Scientist: The target is acyl carrier protein from Rhodobacterales, possibly just one domain of it: MTATTEALTLDRMRADIAEALDLGPEEVPVDEHLGDLGLDSIALIRLLVGWENIQPSLPSSKLYECETLEEFWQIAKAAQ

The starting binder is a nanobody: EVQLVESGGGLVQAGGSLRLSCVASGITISNHFVAWYRQPPGNERDWVATILKSLTVYADSVKGRFTVSRDNAKNTLYLQMNSLEPEDTATYYCWDGDAEIWGQGTLVTVSS

Where do they meet?

Colleague: On the target's helical residues from S41 to N53 and from S60 to Y64, and the loop between them. Binder F33, in CDR1, lies against target I45, L48, V49, E52 and S60. CDR2 covers target I42, I45, R46 and Y64, while CDR3 reaches target E52, S57 and S61. Numbering is sequential along each chain, with no antibody scheme. All the structures and binding effects here are inferred by computation rather than observed.

Scientist: Does the binder substitution F33->Y help or hurt?

Colleague: It is predicted to hurt badly. Tyrosine adds only a hydroxyl to a ring lying on a largely nonpolar patch, yet the variant has no reliable pose, so there are no new contacts to explain why.

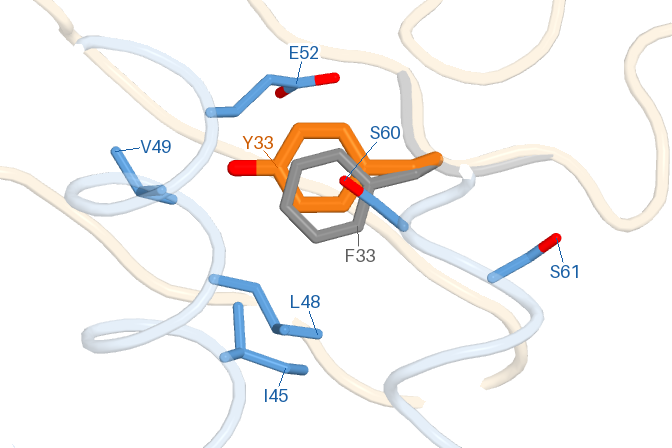
F33->Y laid onto the earlier pose near target I45, L48, V49 and E52, with the old side chain gray, the new one orange and target residues blue. Here and below, any dashes link polar atoms that lie close in one sampled model; the description keeps to bonds found in a majority of the models.

Scientist: With F33->T, G97->L and E100->D, would you call the binder stronger or weaker?

Colleague: Much weaker, by prediction, and its placement is uncertain. Threonine removes the aromatic ring, leucine adds bulk where glycine grazes target E52 and L58, and aspartate shortens the side chain against target S57. Any of these could be responsible.

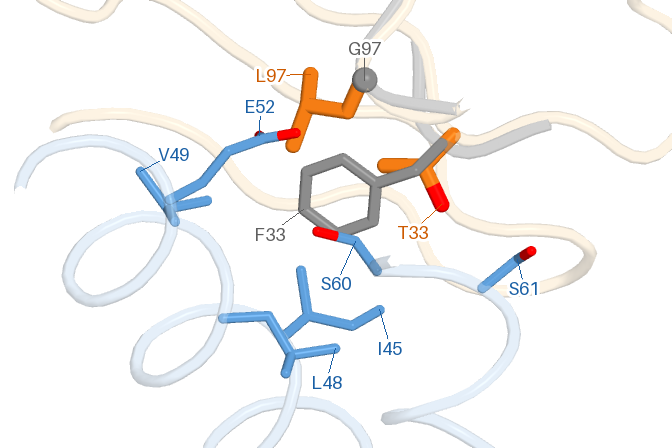
F33->T and G97->L overlaid on the earlier pose, with target I45, V49, E52 and S60.

Scientist: Would L52->F be a step backward?

Colleague: Yes, modelled binding worsens. In CDR2, leucine rests on target Y64. Phenylalanine keeps that contact and adds target S61, but binder F33 loses target E52 and binder K53 stops packing against Y64. The larger ring may disturb its neighbours.

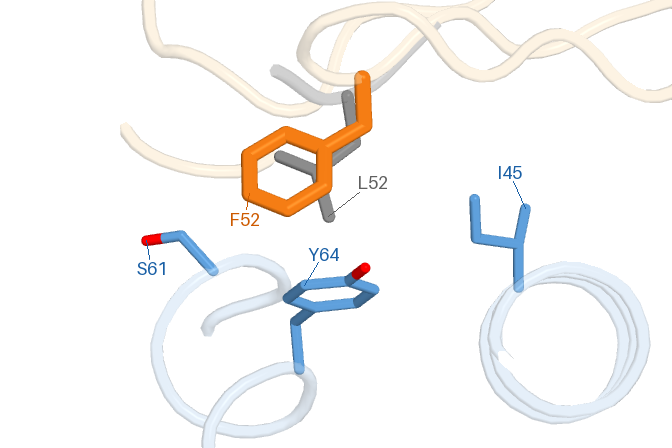
L52->F with target I45, S61 and Y64.

Scientist: Do F33->L, K53->R and L55->E give better affinity than the best design so far?

Colleague: No, poorer predicted affinity, with no dependable pose. Leucine replaces the CDR1 ring, and arginine alters the CDR2 side chain that forms a salt bridge with target E65. Glutamate puts charge where binder L55 touches target I45 and Y64, which could be costly, though its effect isn't isolated.

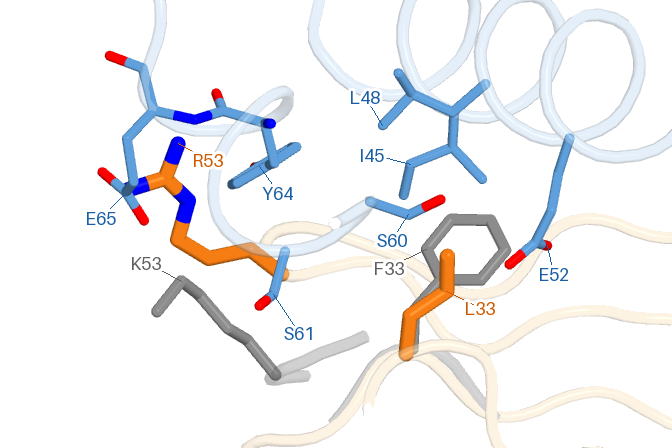
F33->L and K53->R overlaid on the earlier pose, with target I45, E52, Y64 and E65.

Scientist: Do T50->G, L55->M and V57->F help or hurt?

Colleague: They hurt greatly in the prediction. The original CDR2 side chains all touch target I45, and binder V57 also meets target I42 and R46. Removing one side chain while reshaping the others may spoil that fit, but no trustworthy structure emerges to confirm it.

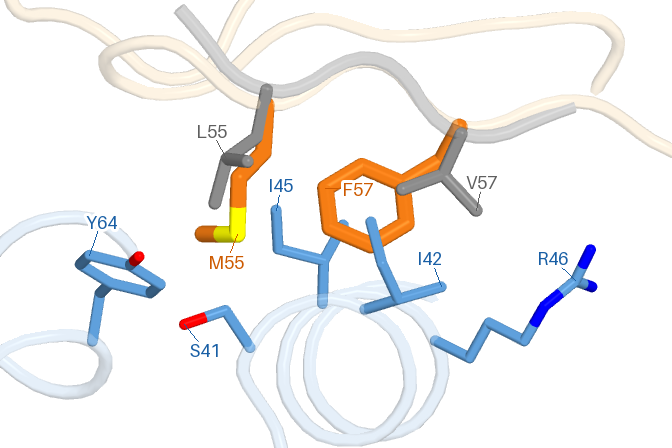
V57->F and L55->M overlaid on the earlier pose, with target I42, I45, R46 and Y64.

Scientist: Would F33->L, L52->W and D98->T make a stronger or weaker binder?

Colleague: A far weaker one is expected, with its position unresolved. The ring at binder position 33 goes, a bulky indole arrives beside target Y64, and CDR3 loses the aspartate that hydrogen-bonds to target S61. Their effects can't be separated.

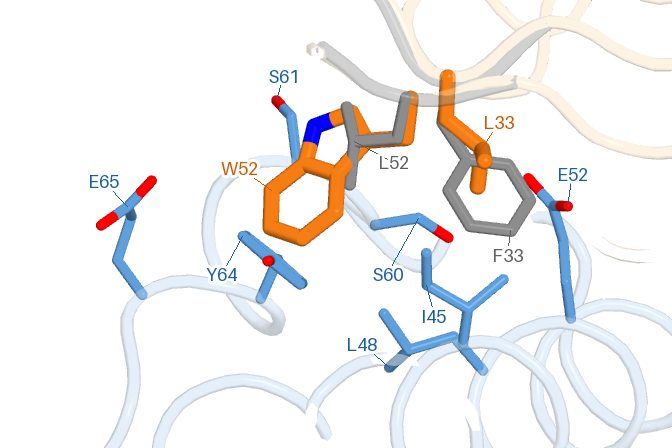
F33->L and L52->W overlaid on the earlier pose, with target I45, L48, S61 and Y64.

Scientist: Would combining F33->Y, L55->Y and E100->H be a step backward?

Colleague: No, a predicted step forward, and this replaces the start as the best design so far. Binder Y33 keeps target E52 and S60 but gives up the nonpolar contacts. Binder Y55 leaves target Y64 and spreads across S41, I42 and I45. Binder H100 still lies against target S57, and now hydrogen-bonds to the backbone of S57 and L58. Nearby, binder G97 and D98 gain hydrogen bonds to the backbone of target S60. Target I45 also trades binder T50 for L52.

Scientist: How does that square with F33->Y alone?

Colleague: Its effect evidently depends on its company. Broader packing in CDR2 and better backbone bonding in CDR3 may accommodate it, but no single substitution can take the credit.

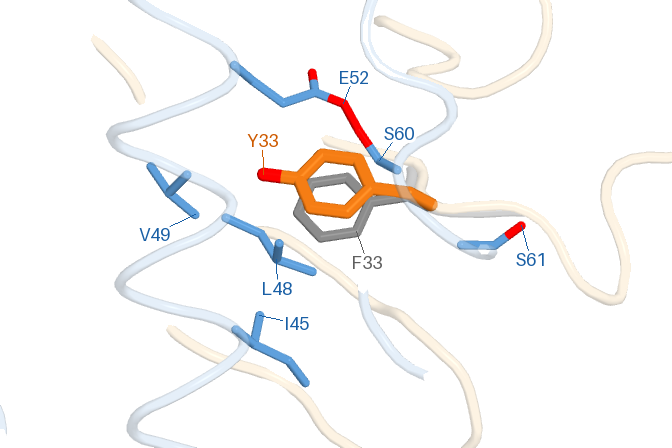
F33->Y with target I45, L48, V49, E52 and S60.

Scientist: Does N31->L give better affinity than that design has?

Colleague: No, computed affinity is about equal, so it isn't kept. Either side chain at this CDR1 position only brushes target S61. Binder Y33 gains a hydrogen bond to target E52, without evident benefit.

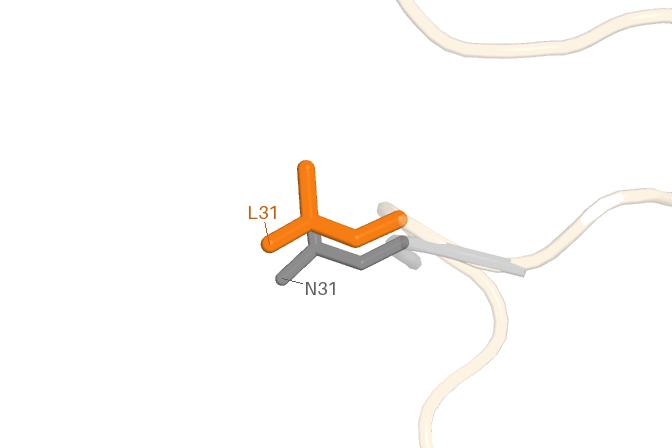
Close-up of N31->L, with no target residue near enough to draw.

Scientist: Does G97->N help or hurt?

Colleague: Neither, in the prediction, and glycine stays. Its backbone bonds to that of target S60. Asparagine bonds to the target backbone at L58, S60 and S61, and binder Y33 and Y37 gain bonds to target E52. However, binder D98 loses its bonds to the S60 and S61 backbone. The neighbours seem to compete for the same partners.

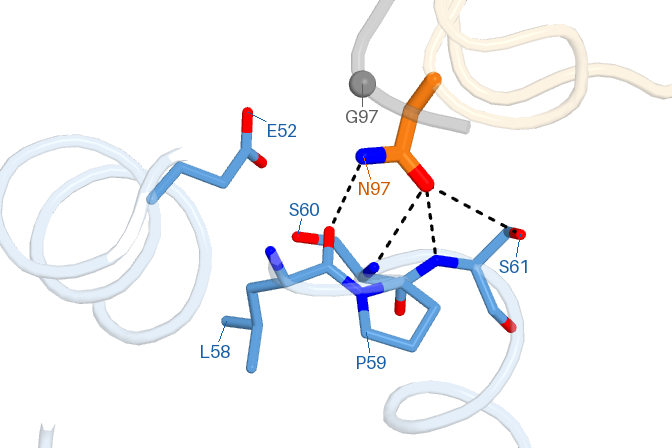
G97->N with target E52, L58, S60 and S61.

Scientist: With K53->G, Y58->N and W95->M, is the result stronger or weaker?

Colleague: Weaker, as modelled. Glycine gives up the lysine's contacts with target Y64 and E65. Methionine, in CDR3, touches target E52 but lacks the tryptophan NH that bonds to it. Binder position 58 keeps its backbone bond to target R46, while binder H100 swaps a bond to target L58 for one to P56. The losses at binder positions 53 and 95 are plausible causes, though neither is isolated.

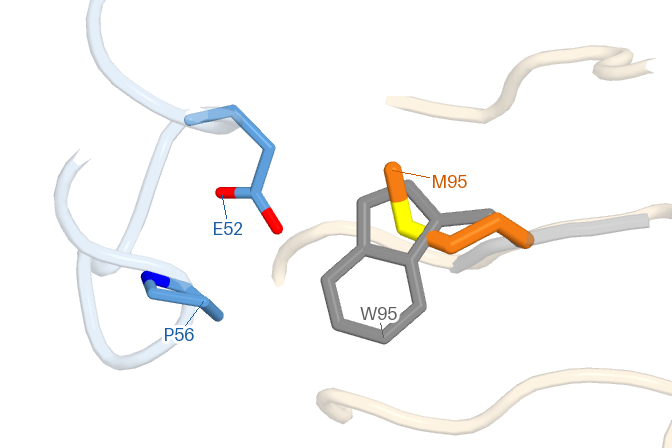
W95->M with target E52 and P56.

Scientist: Would V57->H set the binder back?

Colleague: Yes, predicted binding worsens sharply, leaving no credible pose. Valine nestles against target I42, I45 and R46. Histidine is larger and more polar, so I infer that this spot prefers a compact, nonpolar side chain.

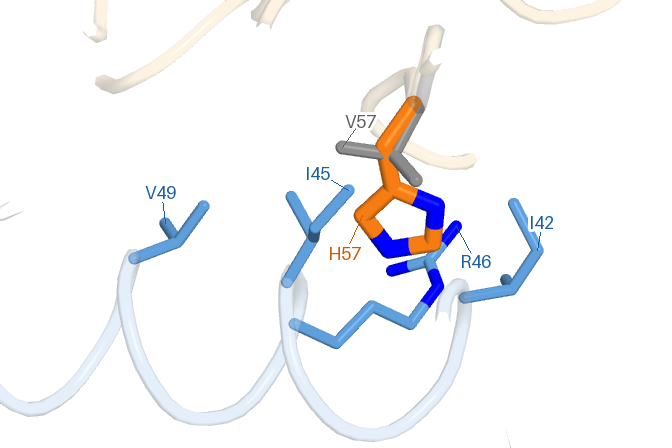
V57->H overlaid on the earlier pose, with target I42, I45, R46 and V49.

Scientist: Does T56->I improve on the affinity of the best design so far?

Colleague: No, expected affinity is about the same, and it isn't adopted. This CDR2 threonine only skims target I42, and isoleucine makes no lasting contact, so its extra nonpolar surface probably goes unused.

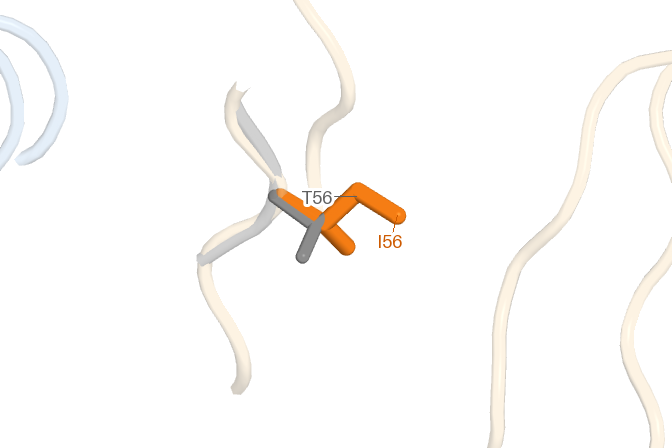
Close-up of T56->I, with no target residue near enough to draw.

Scientist: Does H100->Q help or hurt?

Colleague: It is computed to hurt a great deal. Glutamine keeps the bond to the backbone of target L58 but loses S57. Binder G97 and D98 also lose their bonds to the backbone of target S60, and binder K53 loses its salt bridge. Histidine may hold CDR3 in register along the target loop in a way that flexible glutamine cannot.

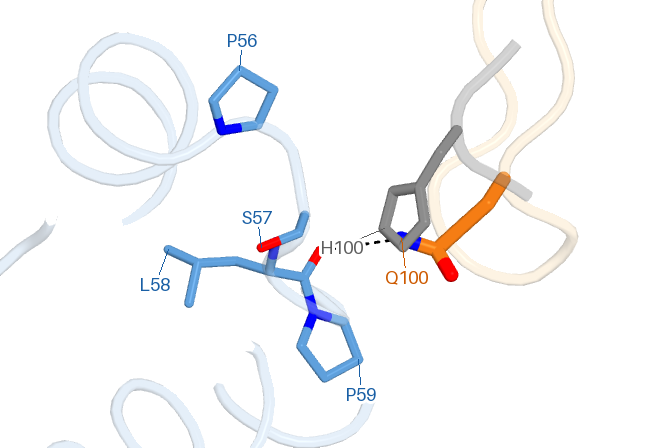
H100->Q with target P56, S57, L58 and P59.

Scientist: And L52->F, V57->F and H100->Q together: stronger or weaker?

Colleague: Far weaker in the prediction, with no settled binding mode. L52->F and H100->Q are each unfavorable alone, and phenylalanine at binder position 57 may crowd target I42, I45 and R46, where valine fits.

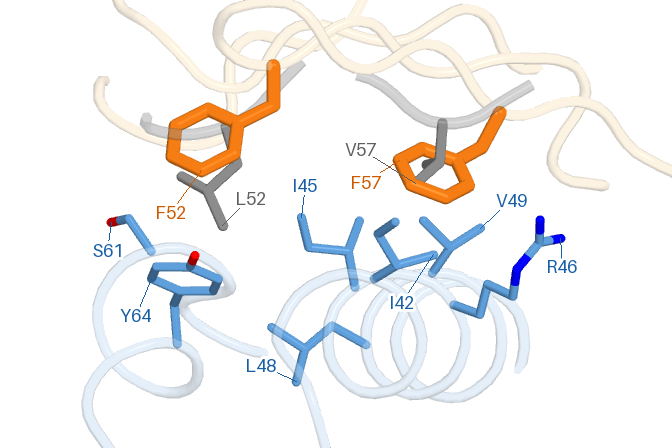
V57->F and L52->F with target I42, I45, R46 and Y64.

Scientist: Would Y33->E, V57->G and Y58->F be a step backward?

Colleague: Yes, a large one for modelled binding, and the variant can't be placed reliably. Glutamate would bring negative charge near target E52, and glycine removes the valine's packing. Binder position 58 bonds to target R46 through its backbone, so that substitution may matter less.

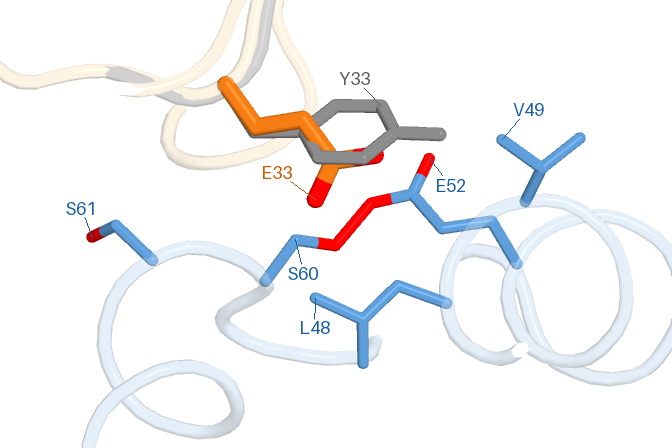
Y33->E overlaid on the earlier pose, with target L48, V49, E52 and S60.

Scientist: Do Y55->S, W95->V and D98->F give better affinity?

Colleague: No, far poorer predicted affinity. Serine removes the ring covering target S41, I42 and I45. The valine and phenylalanine side chains cannot replace the hydrogen bonds to target E52, S60 and S61. Without a convincing pose, I can't say which loss dominates.

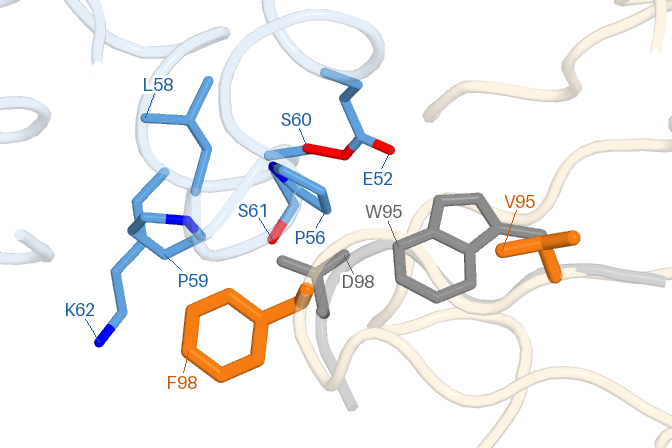
D98->F and W95->V overlaid on the earlier pose, with target E52, S60, S61 and K62.

Scientist: Does K53->M help or hurt?

Colleague: It is predicted to help, and joins the best design so far. Methionine keeps the packing against target Y64 but gives up the salt bridge to E65. No new contact explains the gain. Exposed salt bridges often contribute little, and an uncharged chain may lie against the ring at a lower cost in shedding water.

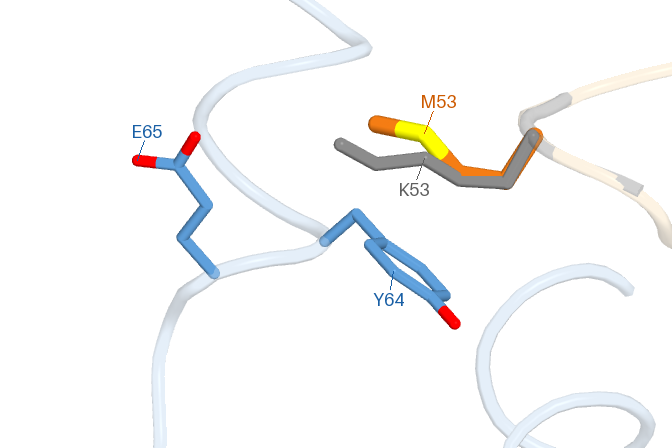
K53->M with target Y64 and E65.

Scientist: If N31->L were made on that design, would the binder be stronger or weaker?

Colleague: Weaker, by prediction, although it is about neutral in the earlier trial. Both side chains still scarcely reach target S61, so the contacts don't explain the difference.

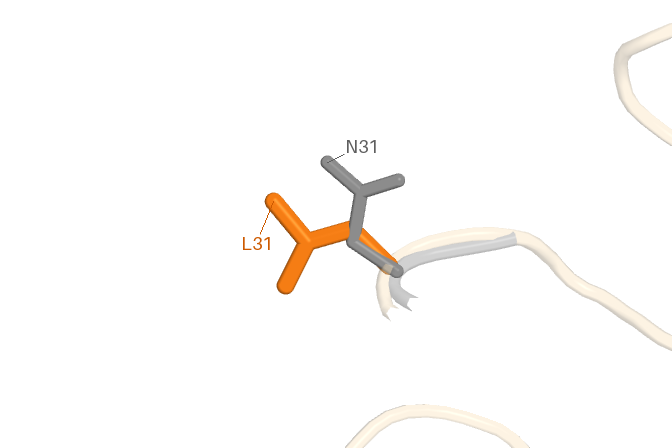
Close-up of N31->L, with no target residue near enough to draw.

Scientist: Which design is best overall?

Colleague: The one carrying F33->Y, K53->M, L55->Y and E100->H. It is predicted to bind far better than the start, with moderate confidence in its interface. Its sequence is: EVQLVESGGGLVQAGGSLRLSCVASGITISNHYVAWYRQPPGNERDWVATILMSYTVYADSVKGRFTVSRDNAKNTLYLQMNSLEPEDTATYYCWDGDAHIWGQGTLVTVSS

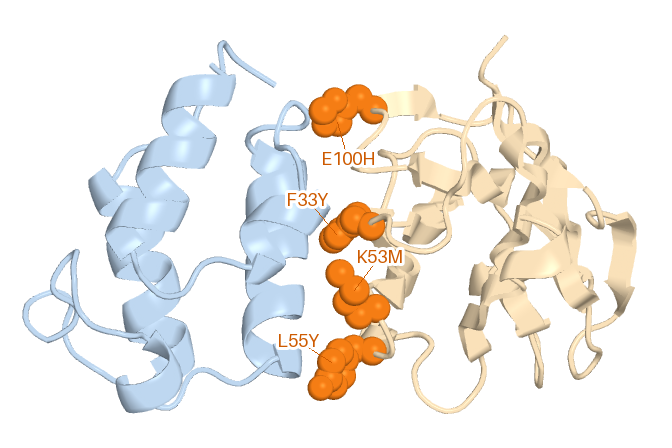
The whole final complex, with the target pale blue, the binder pale orange and the side chains that differ from the start as orange spheres.

Scientist: So what does this target want from a binder?

Colleague: The predictions favor uncharged packing over target I42, I45 and Y64, supplied by the binder's compact V57, aromatic Y55, and aliphatic L52 and M53. They favor an aromatic ring at binder position 33, joining framework W47 against target V49, though tyrosine succeeds there only alongside other substitutions.

They also favor well-placed hydrogen bonds: binder W95 to target E52, binder Y37 to target N53, and the backbone of binder Y58 to target R46. In CDR3, G97, D98 and H100 engage the target backbone between S57 and S61.

On the binder, they argue against larger rings at positions 52 and 57, glutamine at 100, and added nonpolar bulk at the peripheral positions 31 and 56. Less certainly, since the evidence comes from combined substitutions, they disfavor removing the ring at 33 or the hydrogen-bonding side chains at 95 and 98.